# Mutating a minibinder against riboflavin kinase

The target was riboflavin kinase from a Candidatus Bathyarchaeota archaeon.

Target sequence: MLKPYLFFTLLKIAEALIEVNKQEVPSSFLIKKFNIPQQTFSRHLKELKKLGLVETIKISKGEAVKVTIKGYKELALIQALLEKTLKIQPSEIKLEGKVFTGLGEGAYYISQPGYKKQFIEKLGFNPYPGTLNVKIEECYLKKVFLLKCYPSIVIEGFSNGKRSFGSVNCYKALLENKIEGAVISALRSHYGDDVLEIIAPVNLRETLKLKDGDKLSFIVFPTH

Starting binder: STGYTDAEAVEILQDLLDHAQDKLRDTETAPNANSEKGRAEARTLRRFIFLFEASIAGHRRLMQ

All structures and binding changes here were computed, not measured.

## S55E

S55, in the binder's second helix, hydrogen-bonded to target T85. With S55E, the binder ended up with far worse predicted binding than the starting design, which remained the reference. The mutant could not be placed reliably on the target. Glutamate is longer than serine and charged, so it probably fitted poorly between T85 and the target's neighboring leucines.

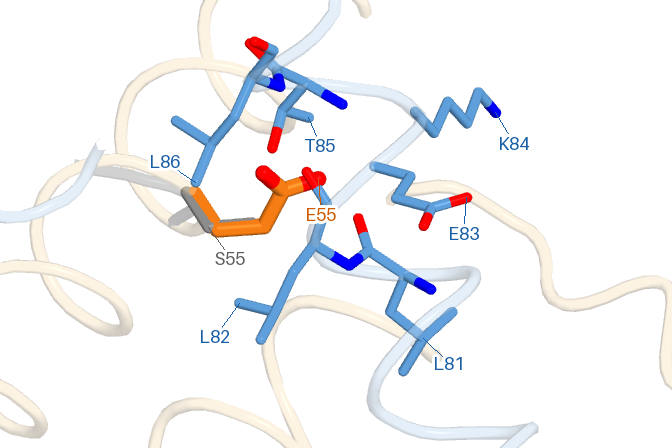
S55E near target L81, L82 and T85, with the old side chain gray, the new one orange and target residues blue. Throughout, dashed lines are the polar contacts of just the one model drawn; only those that persist from model to model count as bonds in the text.

## S55G+L62A

This mutant shortened two side chains in binder helix 2: S55, the partner of target T85, and L62, which lay against target K84. What the pair did, basically, was reduce predicted binding. No dependable bound structure emerged. Glycine has no hydroxyl and tends to destabilize helices, while alanine offers less surface than leucine, so either could have been responsible.

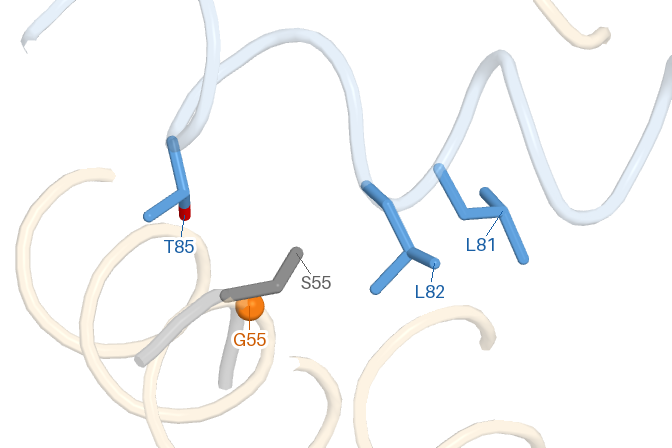
S55G beside target L81, L82 and T85.

## R43Y

R43, in binder helix 2, only grazed target D193. R43Y was evaluated for its effect on binding, and the predicted call was neutral, so it was not kept. The tyrosine settled against target N169 and L187, but those contacts apparently added little.

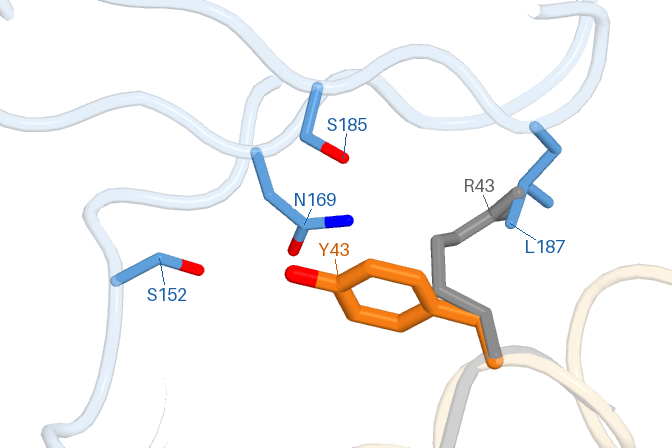
R43Y with target S152, N169, S185 and L187.

## R43N

The same arginine, with its glancing contact to target D193, next became asparagine. Predicted affinity was essentially unaltered, and the reference stayed. Binder N43 had no consistent partner on the target. Three quite different side chains fared alike, suggesting that this position contributed little.

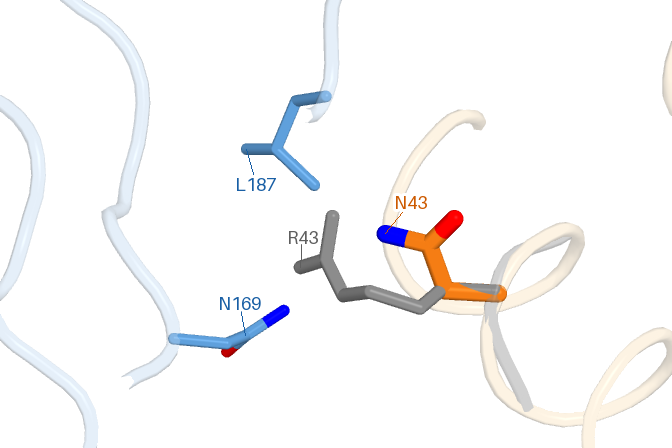
R43N near target N169 and L187.

## L16R+L51S

L16 in binder helix 1 sat against target P4, F7 and I78, while L51 in helix 2 met target L82, L86 and C149. With both replaced, the binder ended up binding far worse in the prediction, and its placement was uncertain. A charge and a small polar group would both be poor matches for these oily surfaces, though their effects were not separated.

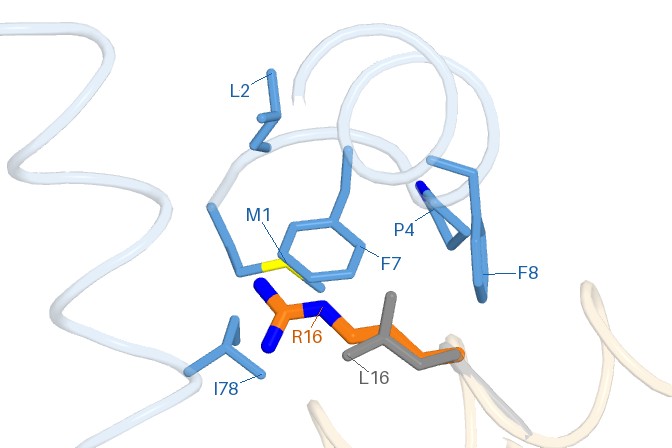
L16R among target P4, F7, F8 and I78.

## I12L+L16E

Both mutations fell in binder helix 1, where I12 touched target M1 and L81, and L16 covered target P4, F7 and I78. Their combined effect was to cut predicted binding sharply, leaving no trustworthy complex to inspect. I12L is chemically mild, so burying glutamate was the likelier problem, but neither mutation was tested alone.

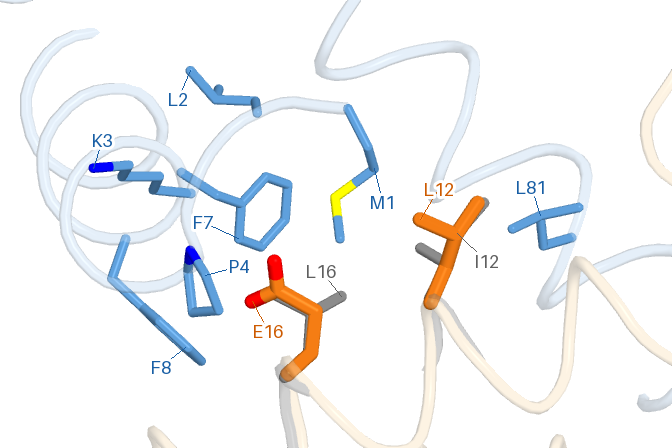
I12L+L16E near target M1, P4, F7, F8 and L81.

## T44W

T44, in binder helix 2, had no lasting contact with the target. When T44W was evaluated, the predicted call was strongly favorable, and this mutant became the reference. The tryptophan lay against target F8, L11, K12 and E15, and hydrogen-bonded to E15. Its broad ring probably covered a stretch of target helix that threonine could not reach, with the indole NH suiting the acidic residue beside that hydrophobic patch.

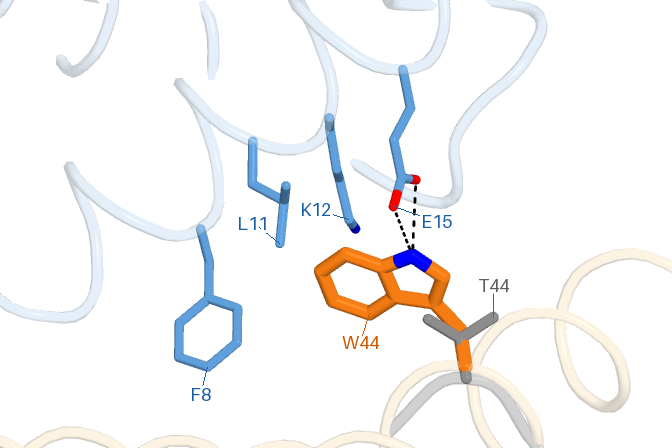
T44W with target F8, L11, K12 and E15.

## T2Y+H19M

T2, in the binder's N-terminal loop, rested on target L77, A80 and L81, and H19 in helix 1 met target P4, Y5 and F8. Predicted affinity for T2Y+H19M was compromised, so both were dropped.

Binder M19 kept the histidine's partners, but Y2 left its patch and only brushed target K148. Elsewhere, binder K23 gained contact with target F8 while binder F48 lost it, and binder K37 picked up packing and a backbone hydrogen bond with target F34. Losing the loop's foothold could have outweighed those gains, though methionine may also have hurt.

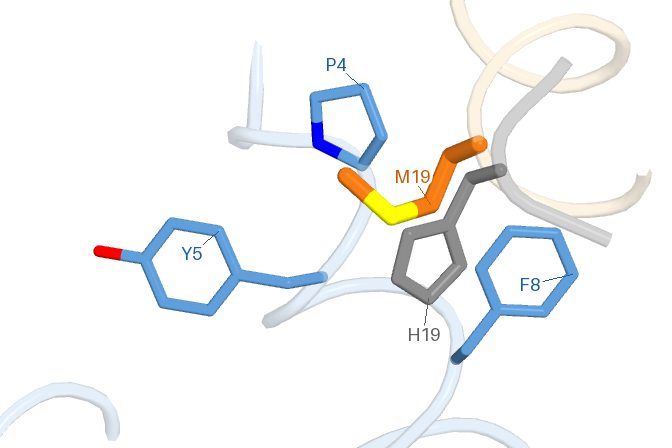
H19M beside target P4, Y5 and F8.

## L16I

Binder L16, on target P4, F7 and I78, was swapped for its isomer. The binder ended up with weaker predicted binding, and leucine stayed. Isoleucine touched target F7, F8 and I78 but missed P4. Binder F52 shifted from target F8 to I78, binder F48 gained target F7, and binder K37 hydrogen-bonded to the backbone of target F34. Shape seemed to matter here as well as hydrophobicity: isoleucine branches closer to the backbone, which may have disturbed the surrounding fit.

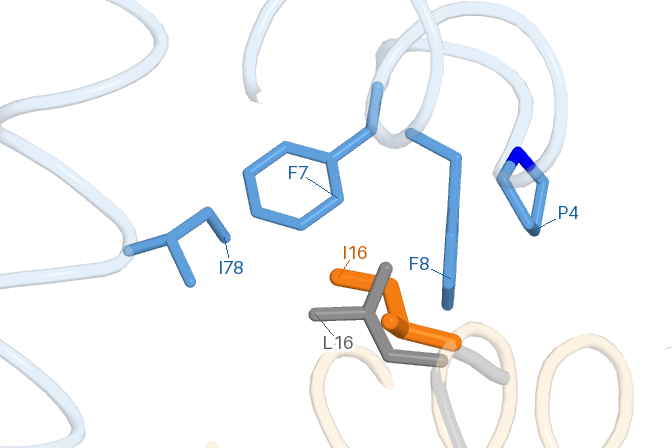
L16I among target P4, F7, F8 and I78.

## D15N+E41Y

D15 in binder helix 1 hardly reached target P4, whereas E41 in helix 2 formed a salt bridge with target K12 and touched target N35. What D15N+E41Y did was lower predicted binding, and it was set aside. Binder N15 remained marginal, and Y41 leaned on target K12 without a charge to pair with it. The lost salt bridge was a plausible cause, although no single mutant confirmed it.

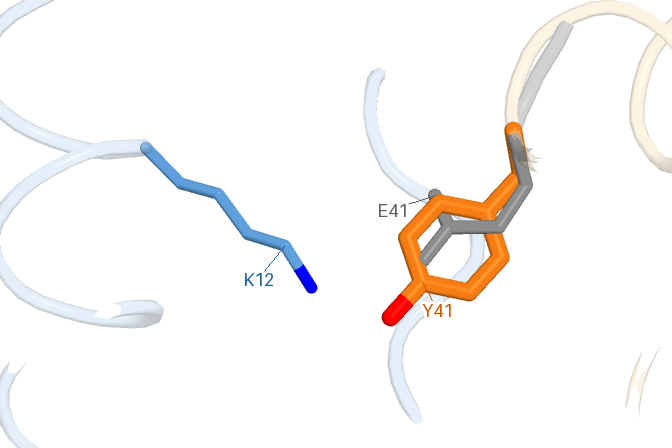
E41Y next to target K12.

## D6K+F52Y

D6 in binder helix 1 made a salt bridge with target K84, and F52 in helix 2 nestled against target F8 and L82. The computed verdict on D6K+F52Y was strongly unfavorable, with no reliable binding arrangement. The new lysine could have repelled target K84, the tyrosine could have pushed a hydroxyl into a nonpolar space, or both.

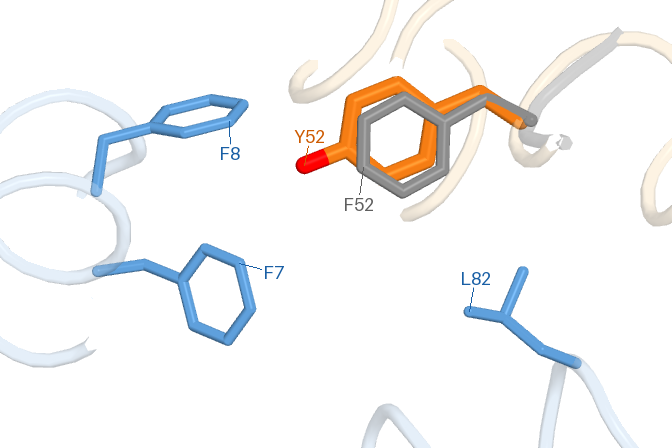
F52Y near target F7, F8 and L82.

## W44S+H59Y

Binder W44 covered target F8, L11, K12 and E15. Farther along helix 2, H59 touched target T85 and hydrogen-bonded to the backbone of target L81. Predicted affinity for W44S+H59Y was roughly unaltered, so the T44W design remained the reference.

Serine lost the tryptophan's contacts, while Y59 kept the backbone hydrogen bond and spread across target L81, K84 and T85. Given how much W44 had added, a gain at position 59 may have offset a loss at 44.

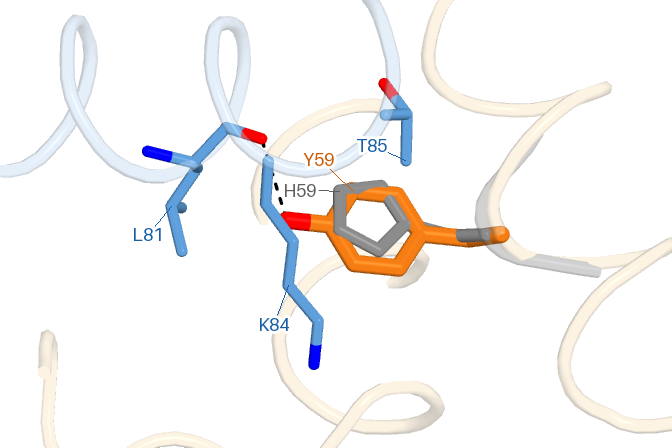
H59Y with target L81, K84 and T85.

## H19Y+H59Y

Here both binder histidines became tyrosines: H19, on target P4, Y5 and F8, and H59, on target T85 and the L81 backbone. The binder ended up binding better in the prediction, making T44W+H19Y+H59Y the new reference.

Y19 kept the same partners, and Y59 again added packing against target L81 and K84 while preserving the hydrogen bond. That wider coverage, now with W44 in place, could explain the gain, but Y19 may have contributed too.

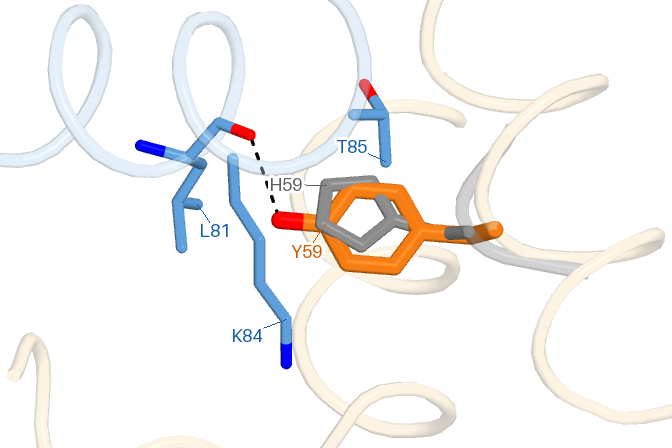
H59Y beside target L81, K84 and T85.

## K37Q

K37, in binder helix 2, hydrogen-bonded to the backbone of target K32 and lay against target N35. What K37Q did, basically, was leave predicted binding as it was, and it was not adopted. Glutamine reproduced both interactions, suggesting that a neutral hydrogen-bond donor served as well as a charged one.

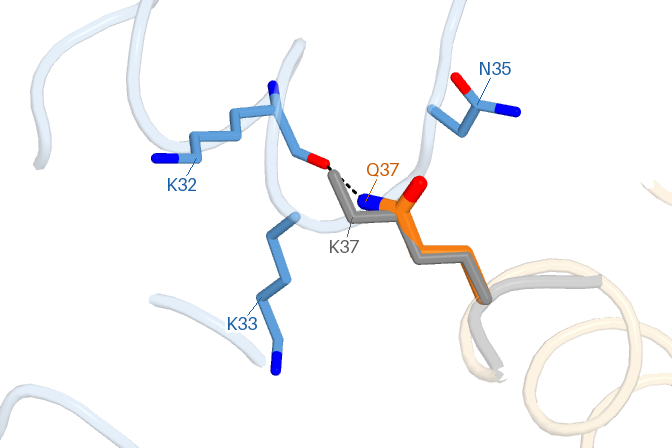
K37Q near target K32, K33 and N35.

## Y4L

Y4, in the binder's N-terminal loop, contacted target L77. Y4L was evaluated, and the predicted call was neutral, leaving the reference unchanged. Leucine reached both L77 and L81 on the target. Either an aromatic or an aliphatic side chain seemed adequate against this nonpolar surface.

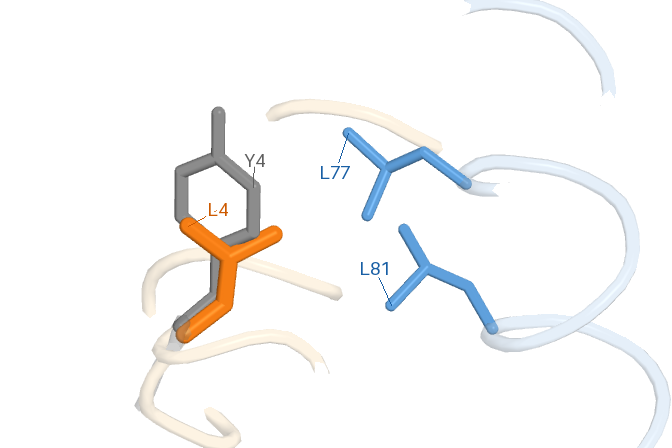
Y4L with target L77 and L81.

## I12E+F48N

I12 in binder helix 1 touched target M1 and L81, and F48 in helix 2 pressed against target F8 and L11. Predicted affinity for I12E+F48N was severely compromised, and no convincing complex was obtained. Both mutations put polar groups opposite hydrophobic residues, where they would probably shed water without finding replacement partners. Either could have driven the loss.

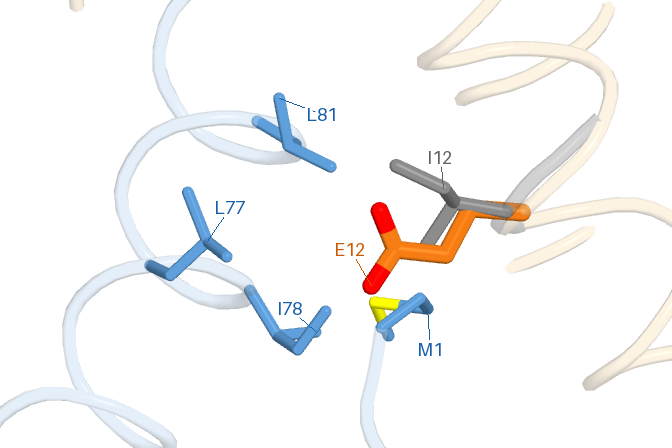
I12E among target M1, L77, I78 and L81.

## Y59S

Binder Y59 lay across target L81, K84 and T85 and hydrogen-bonded to the L81 backbone. With Y59S, the binder ended up with far worse predicted binding, so tyrosine stayed. Serine only skimmed target T85. Binder T2 also lost target L77, and binder S55 lost target L82. A hydroxyl alone was apparently not enough: the ring probably supplied both the packing surface and the reach for the hydrogen bond.

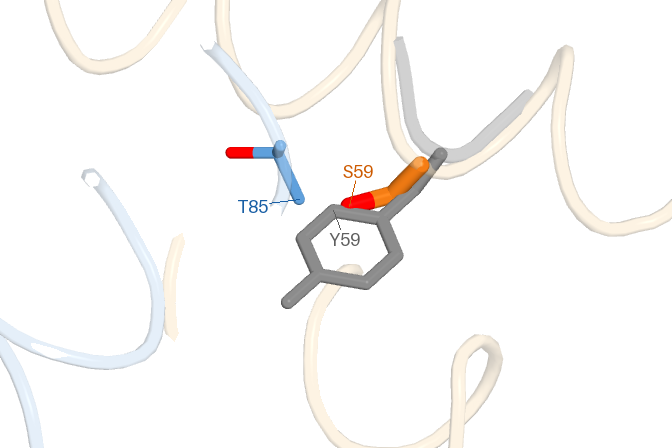
Y59S next to target T85.

## The final design and what the target wants

The best design was H19Y+T44W+H59Y, predicted to bind far better than the start, with a confidently modelled interface.

Final binder: STGYTDAEAVEILQDLLDYAQDKLRDTETAPNANSEKGRAEARWLRRFIFLFEASIAGYRRLMQ

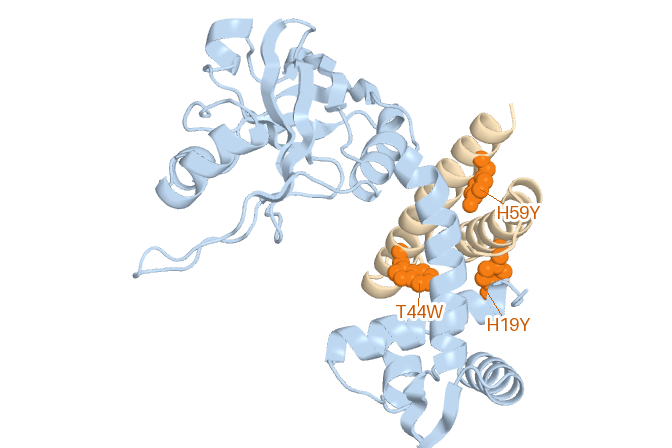
The final complex, with the target pale blue, the binder pale orange and the side chains from H19Y, T44W and H59Y as orange spheres.

The predictions favored hydrophobic coverage of two target helices, one carrying P4, F7, F8 and L11, the other running from L77 to L86. Binder I12, L16, F48, L51 and F52 supplied that core, with leucine preferred over isoleucine at 16. Around it, they favored large aromatics that also donate hydrogen bonds: binder W44 toward target E15, and Y59 toward the target L81 backbone. Binder Y19 fitted too, though its own contribution was never isolated.

The favored designs also kept the small binder S55 against target T85, the T2 loop contact, and the salt bridges from binder D6 and E41 to target K84 and K12, respectively. Binder positions 4, 37 and 43 tolerated the mutations tried without benefiting. The predictions argued against glutamate at 55, serine at 59 and, on the evidence of double mutants, charged or polar side chains in the core.